The starting design is a 64-residue helical minibinder that sits against a GyrI-like domain-containing protein from Bacillaceae, mainly through its third helix.

Target sequence: MSNTLTKSNVIAREGFDFVGNCTRTTNKVEMTADRRIPKLWDDFYKNEVLEAITHKKNSNVLAIYTDYETNEHGAYTFALGAEVRDNNLVPNGMESIQIPDQKYIVFTTRKGPLPGVIIEAWEEIWKWSERRERAYGADFELYDERAMDPNDGQVDIYISVK

Starting binder: EKTLFELFEEALDRDDKKEAKRIFDLIMEPGYSPAAAGIGFADLMETLSDEQKAILQEFRDEFR

In silico complex, binder last:
Amino acid sequence: MSNTLTKSNVIAREGFDFVGNCTRTTNKVEMTADRRIPKLWDDFYKNEVLEAITHKKNSNVLAIYTDYETNEHGAYTFALGAEVRDNNLVPNGMESIQIPDQKYIVFTTRKGPLPGVIIEAWEEIWKWSERRERAYGADFELYDERAMDPNDGQVDIYISVK
Amino acid sequence: EKTLFELFEEALDRDDKKEAKRIFDLIMEPGYSPAAAGIGFADLMETLSDEQKAILQEFRDEFR
């Protein structure tokens, strides 16, 4: 059966502008009751955050890991929102982020239940990671039409590389 | 404060499979932090015994 996690060759992508809600956290905090990422997702849906972003380039949701203090052991900013055409209209309470030109390896999850397939992918990304290859610039999860059924979804994870 | 993964490992160390399953389900709840959970599982695989890994795999198989 070929329903497995896959990994791309290195690709280069132009930078882009993003608007969304942000929080600062660590992976250790996220393993405790004080975890912040689940709250941001809950607020995202309850407050219709995606609908409030008016200059979206498309309907995809981006979950971005950026502003790494060091690596995955330090603090980082998690952001949840959408790519936008420009930074001129930022709704109250949201932030804009400019993602620079970067090179990536793209991990595509197997098709299956979210959250499980995304957790499996991150577990493999961790095992794969050599610190010299990961840039710790901005990494992101892309939620497009393949992610609409959470019981049988698929997500691309872009990992910035040197 | 102890992480969910530390509590999970402690439950396995004392052979409390029921508590281990309860904690596993908490880790897997909707509204998760998937990057952090992925790191947590990767770290567990470095410390768990073969018998404990089999129990973890049993729990993971239930999520397909």
């Amino acid at each position: 059966m070929s329903n497995t996690l896959t990994k791309s060759n290195v690709i280069a992508r132009e930078g882009f502008d993003f608007v969304g809600n942000c929080t600062r956290t660590t992976n250790k905090v996220e393993m405790t009751a004080d975890r912040r990422i689940p709250k941001l997702w809950d607020d995202f849906y309850k407050n219709e955050v995606l609908e409030a972003i008016t200059h979206k380039k498309n309907s995809n949701v981006l979950a971005i890991y950026t502003d790494y203090e060091t690596n995955e052991h330090g603090a980082y900013t998690f952001a949840l929102g959408a790519e936008v055409r420009d930074n001129n209209l930022v709704p109250n309470g949201m932030e804009s982020i400019q993602i620079p030109d970067q090179k990536y390896i793209v991990f595509t999850t197997r098709k299956g239940p979210l959250p499980g397939v995304i957790i499996e992918a991150w577990e493999e990304i961790w095992k794969w990671s050599e610190r010299r290859e990961r840039a710790y610039g901005a990494d992101f999860e892309l939620y497009d039409e393949r992610a609409m059924d959470p019981n049988d979804g698929q997500v691309d994870i872009y990992i910035s590389v040197k | 404060e102890k992480t969910l993964f530390e509590l999970f490992e402690e439950a396995l160390d004392r052979d409390d499979k029921k508590e281990a399953k309860r904690i596993f389900d908490l880790i897997m709840e909707p509204g998760y932090s998937p990057a952090a959970a992925g790191i947590g599982f990767a770290d567990l695989m470095e410390t768990l015994s073969d018998e404990q890994k089999a129990i973890l795999q049993e729990f993971r198989d239930e999520f397909r």

All structures and outcomes here are computed predictions, not measurements, and real binding may differ.

In helix 3 of the binder, P34, A37 and F41 gather around target I119, A35 rests against target Y65 and W122, A36 meets target N27, E30 and M31, and I39 reaches target N27, E72 and W126. Near the binder's N-terminus, T3 and F5 also touch target M31, and L4 makes a backbone hydrogen bond with it. Binder R60, in helix 4, forms a salt bridge with target E123. Each variant is made from, and compared with, the best binder so far, called the parent sequence.

Y32→H/P34→K/F63→Y ranks higher than the start and becomes the parent sequence. Loop residue Y32 only grazes target P38, whereas histidine hydrogen-bonds to the backbone of target E30 and lies against M31 and R35. K34 keeps proline's contacts with target I118 and I119 and adds P115, plausibly through the nonpolar stem of its side chain. Position 63 stays marginal, so the gain probably comes from 32 or 34, though neither is tested alone.

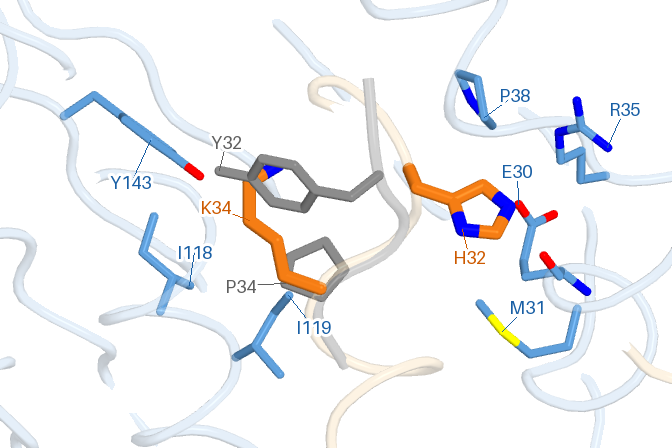
P34→K and Y32→H, with old side chains in gray, new ones in orange, and target residues including E30, M31, R35 and I119 in blue. The close-ups each come from a single predicted structure, whose polar contacts are dashed; the text follows the consensus of the predictions, so the two can differ.

A35→G/A37→F ranks far lower than the parent sequence. Glycine keeps the backbone hydrogen bond to target W126 but lacks the methyl group that touches Y65 and W122. F37 adds target M31 to its contact with I119, while binder H32 loses M31. Lost nonpolar contact and crowding are both possible causes.

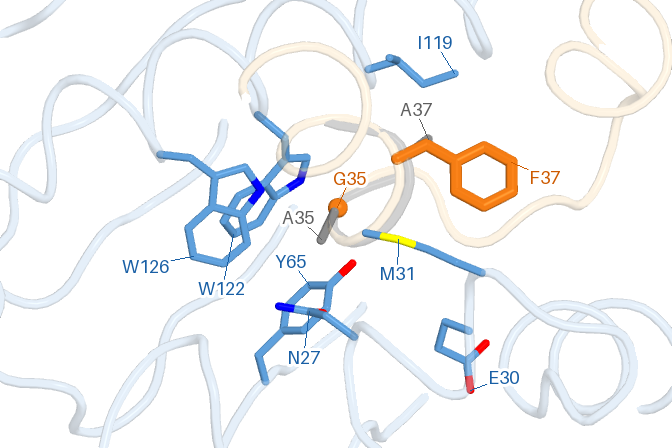
A35→G and A37→F among target M31, Y65, I119 and W122.

With R60→P/Y63→F/R64→V, the ranking drops sharply, and the binder cannot be placed reliably. Proline cannot form arginine's salt bridge with target E123 and tends to break helices, which may outweigh any relief from removing binder R64 from beside the like-charged target R110.

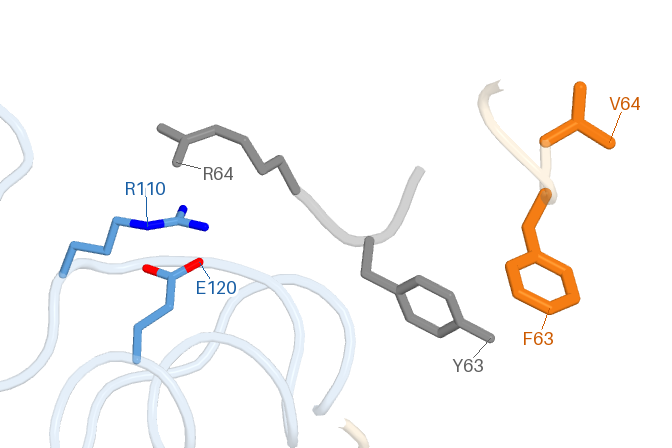
R64→V and Y63→F laid onto the parent's pose, near target R110 and E120.

A37→M/G38→K/I39→T also ranks far lower, with no dependable binding geometry. In the parent sequence, G38 lightly touches target I119, W122, E123 and W126, so there may be little room for lysine. Threonine also offers less nonpolar surface than isoleucine to target W126.

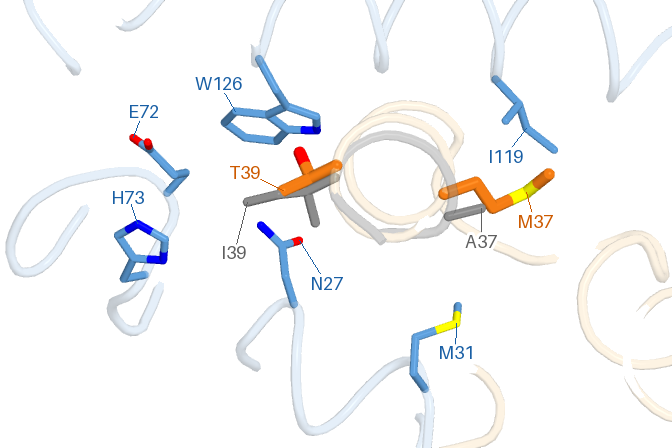
I39→T and A37→M laid onto the parent's pose, with target N27, E72, I119 and W126.

The variant F5→L/K34→A/A36→Q falls far below the parent sequence. Q36 gains hydrogen bonds to target N27 and Y76 but gives up M31, which binder L5 still touches. A34 retains target I118 without P115 or I119, and binder A35 loses its backbone bond to target W126. The new polar contacts apparently do not repay these losses.

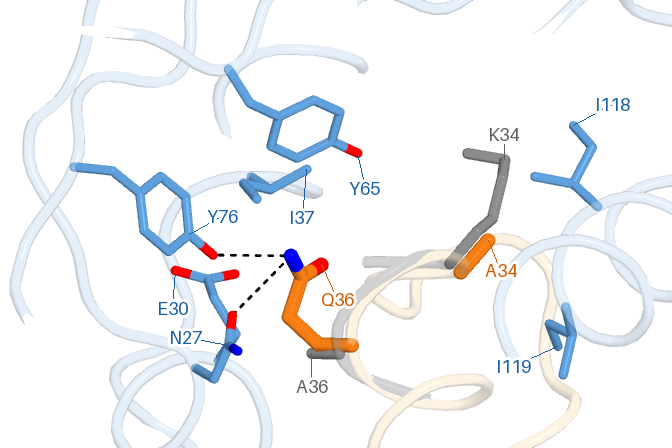
A36→Q and K34→A with target N27, Y76, I118 and I119.

H32→G/A36→F ranks much lower and leaves the binder's placement uncertain. Glycine removes the side chain lying against target M31 and R35 and may loosen the loop, while phenylalanine puts a large ring where a methyl group meets target N27 and M31.

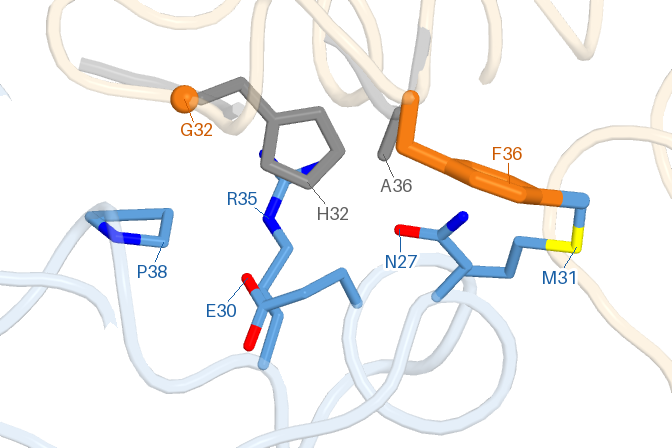
A36→F and H32→G beside target N27, E30, M31 and R35.

S33→Y/G38→N brings another large fall in rank, again without a reliable complex. Both substitutions enlarge small residues facing the target: S33, in the loop against target E30 and I37, and G38 in helix 3. Crowding is a reasonable inference at either site.

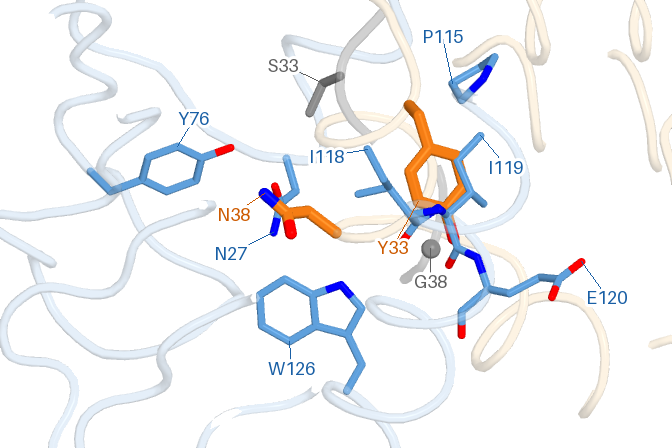
S33→Y and G38→N laid onto the parent's pose, among target N27, Y76, I119 and W126.

G31→A/I39→L/F41→V ranks far lower. Valine keeps target E123 but no longer reaches I119, removing a hydrophobic contact made by the phenyl ring. L39 trades target E72 for M31, A31 stays peripheral, and binder E1 and H32 both lose contacts. The damage cannot be assigned to one substitution.

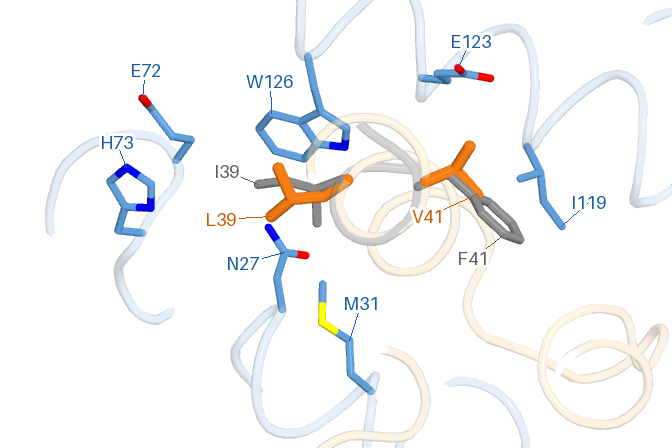
I39→L and F41→V with target M31, E72, I119, E123 and W126.

For G38→K/I39→M/R64→W, the rank is much lower. The terminal tryptophan lies against target G116, I119 and E120, hydrogen-bonding to E120 and the G116 backbone. However, the whole binder shifts: K38 meets target M31 and W126, M39 leaves isoleucine's partners for target M31, and binder F5 and H32 lose that methionine. The added contacts seem a poor exchange for the original seating.

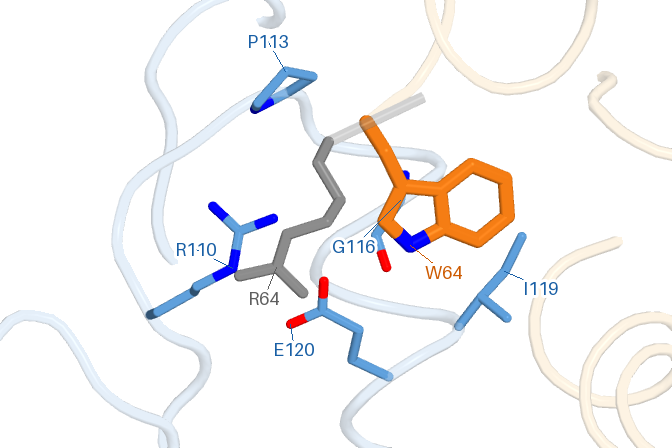
R64→W beside target R110, G116, I119 and E120.

E1→I/A35→L ranks about level with the parent sequence, which is retained. Leucine keeps target Y65 and W122 and extends to N27, E72 and Y76, but the backbone bond to target W126 disappears. I1 escapes the like charge of target D34 while losing a hydrogen bond to the A33 backbone. Gains and losses may cancel.

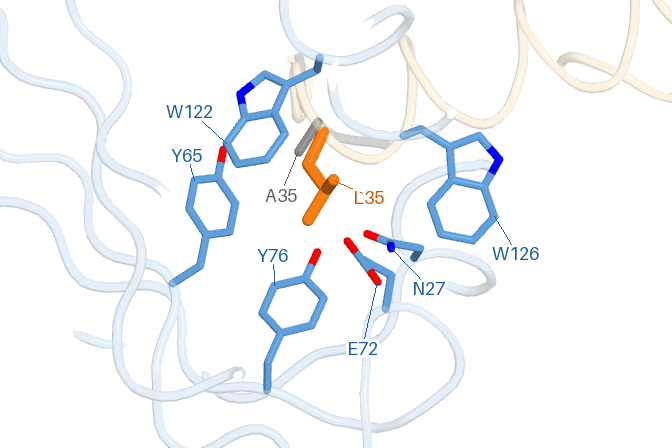
A35→L among target N27, Y65, E72, Y76, W122 and W126.

E1→M/A35→I/G38→E ranks far lower, and no trustworthy arrangement emerges. Isoleucine branches close to the backbone and may fit poorly against target Y65 and W122. Glutamate at 38 brings both bulk and negative charge near target E123.

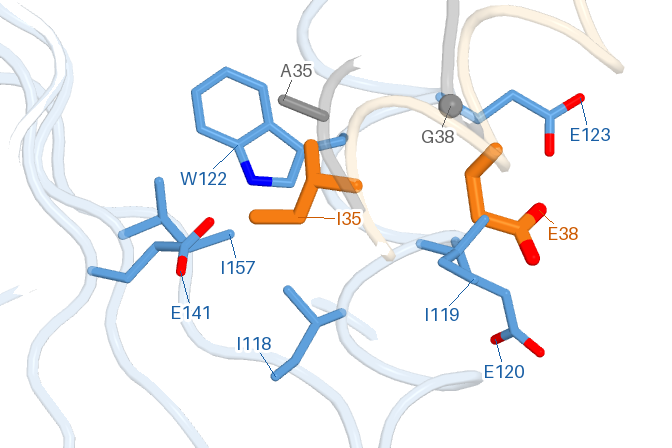
A35→I and G38→E laid onto the parent's pose, near target I119, W122 and E123.

T3→W/R64→E lands far below the parent sequence. W3 touches target K28 and M31 just as threonine does, and E64 turns a like-charge pairing with target R110 into a salt bridge. Binder A35 loses its backbone bond to target W126, but binder D43 gains a hydrogen bond there. These contacts do not explain so large a drop.

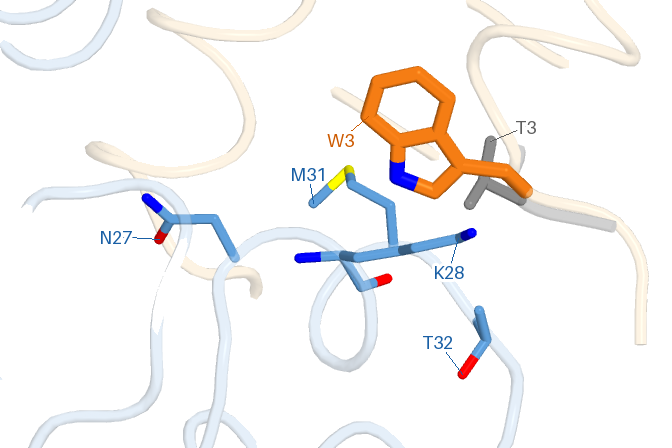
T3→W beside target N27, K28, M31 and T32.

With H32→P/A36→L/G38→K, the design ranks much lower and its position on the target is unresolved. Proline removes the imidazole ring that meets target M31 and R35, while the other substitutions add bulk to the closely approaching face of helix 3. Any of them could disturb the fit.

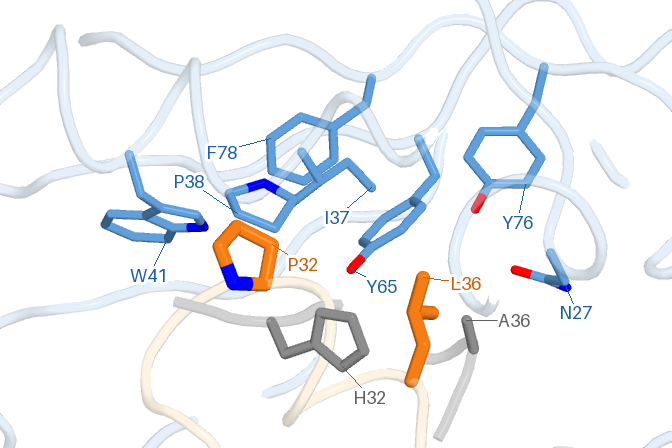
H32→P and A36→L laid onto the parent's pose, with target N27, I37, W41 and Y65.

G31→V/A37→V/I39→F ranks far lower. V31 gains a backbone hydrogen bond to target R35, V37 keeps target I119, and F39 adds target M31 and H73 to isoleucine's partners. Elsewhere, binder E1 loses target T32 and A33, and binder A42 loses target K127. The larger side chains may be accommodated at the expense of other parts of the interface.

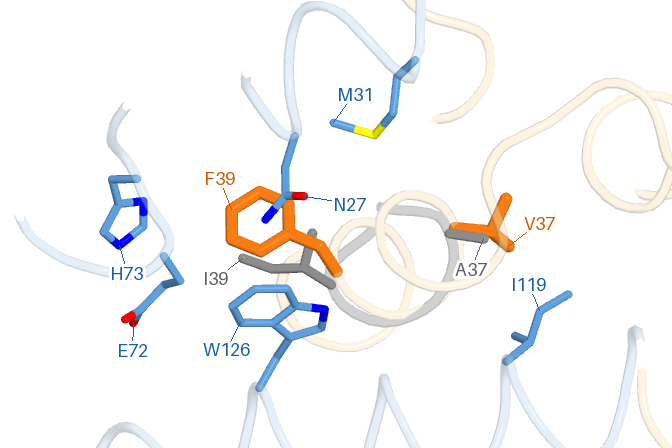
I39→F and A37→V with target M31, H73, I119 and W126.

The rank of H32→D/A36→H/I39→M is also far lower. D32 touches only target P38, giving up histidine's hold on E30, M31 and R35. H36 and M39 keep and extend their predecessors' contacts, but binder S33 moves from target E30 and I37 to W41, F78 and E141, and binder K34 loses target I118. This suggests an unfavorable rearrangement around the loop.

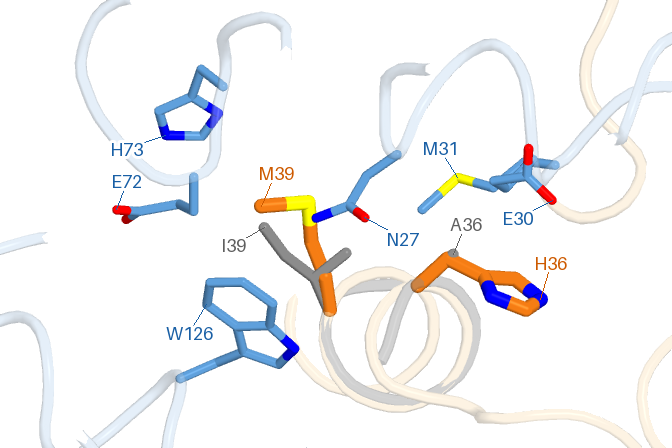
I39→M and A36→H among target N27, E30, M31, E72 and W126.

L26→E/I39→L ranks higher and becomes the parent sequence. In helix 2, L26 has no consistent partner, whereas glutamate forms a salt bridge with target R35. Leucine at 39 preserves the contacts with target N27, E72 and W126. The added charge pair is the most visible explanation, although a better fit of leucine may contribute.

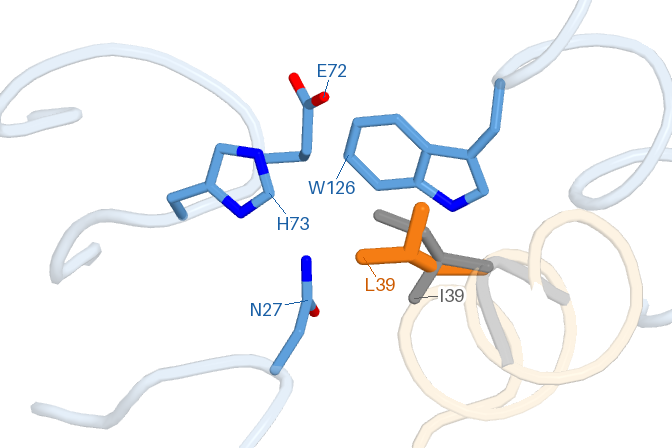
I39→L beside target N27, E72, H73 and W126.

Against this parent sequence, K34→I/A35→L/M45→L ranks far lower. I34 exchanges target P115 for W122, L35 adds side-chain contact with target W126, and L45 stays at the fringe. The salt bridge between binder E26 and target R35 is lost, so the new shape at the start of helix 3 may alter how helix 2 sits.

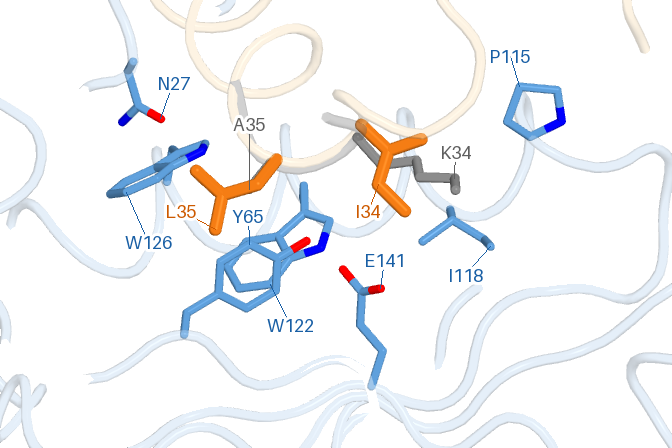
K34→I and A35→L with target Y65, P115, I118, W122 and W126.

T3→Y/G31→M/G38→N drops steeply in rank and yields no reliable placement. Every substitution adds bulk: at 3 beside target K28 and M31, at 31 near target I37, P38 and W41, and at 38 near target W122 and W126. The result resembles those of the other variants that replace G38.

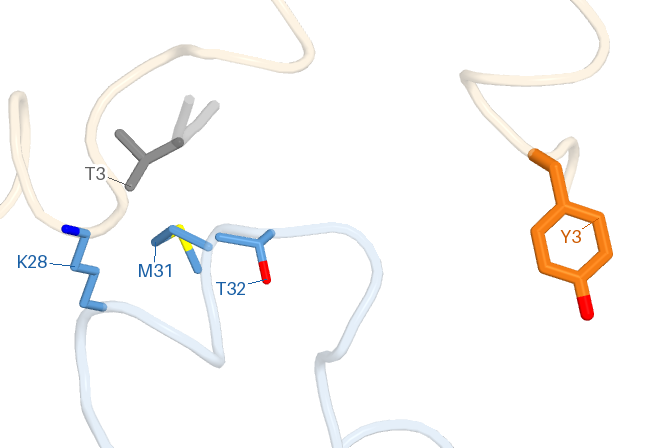
T3→Y laid onto the parent's pose, beside target K28, M31 and T32.

A36→F/L39→F ranks much lower. Both rings keep the earlier contacts, with F36 adding target E30 and F39 adding target M31 and H73, while binder S33 loses target E30. The contacts alone do not account for the fall, though large rings a helical turn apart may crowd target N27 and M31.

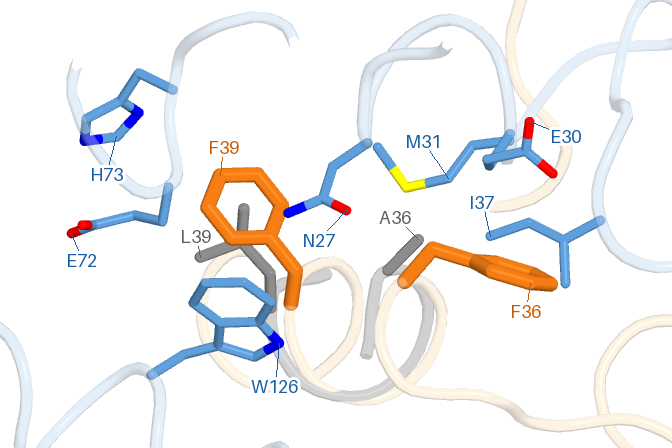
L39→F and A36→F among target N27, E30, M31, H73 and W126.

The best design overall carries L26→E/Y32→H/P34→K/I39→L/F63→Y. It ranks far higher than the start, and its interface is predicted with confidence. In this complex, binder H32 hydrogen-bonds to target R35, and binder R64 forms a salt bridge with target E120.

Final binder: EKTLFELFEEALDRDDKKEAKRIFDEIMEPGHSKAAAGLGFADLMETLSDEQKAILQEFRDEYR

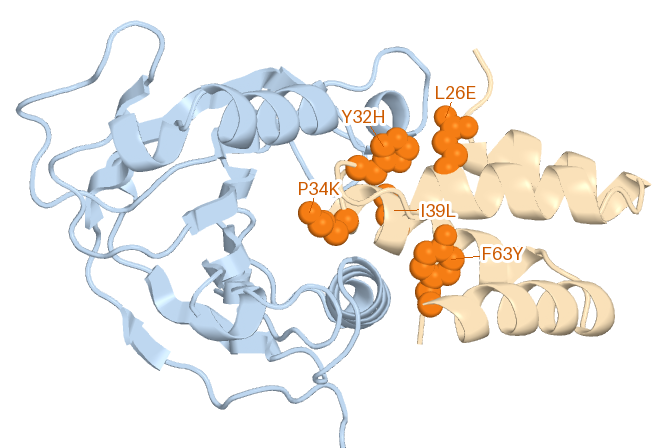
The whole final complex, with the target in pale blue, the binder in pale orange, and side chains that differ from the start as orange spheres.

For this target, the predictions favor a helix that presents small residues at binder positions 35 to 38 to the surface formed by target N27, M31, Y65, I119, W122 and W126. Every variant that enlarges binder A36, A37 or G38 ranks far lower, and those replacing G38 either shift or lack a reliable placement, although other substitutions always accompany these. Alanine suits position 35, with leucine tolerated in one combination. Around this core, the favored binder has lysine at 34 reaching target P115, I118 and I119, leucine or isoleucine at 39 against target E72 and W126, and phenylalanine at 41 on target I119.

Beyond that helix, the predictions favor histidine at 32 and glutamate at 26 engaging target R35, a small serine at 33, an N-terminal segment held against target M31, and arginine at 60 paired with target E123. They disfavor combinations that put aromatic rings at 36, 37 or 39, shorten the side chains at 34 or 41, or introduce proline into helix 4. Added contacts are expected to help binding mainly when the existing fit of helix 3 and its preceding loop is preserved.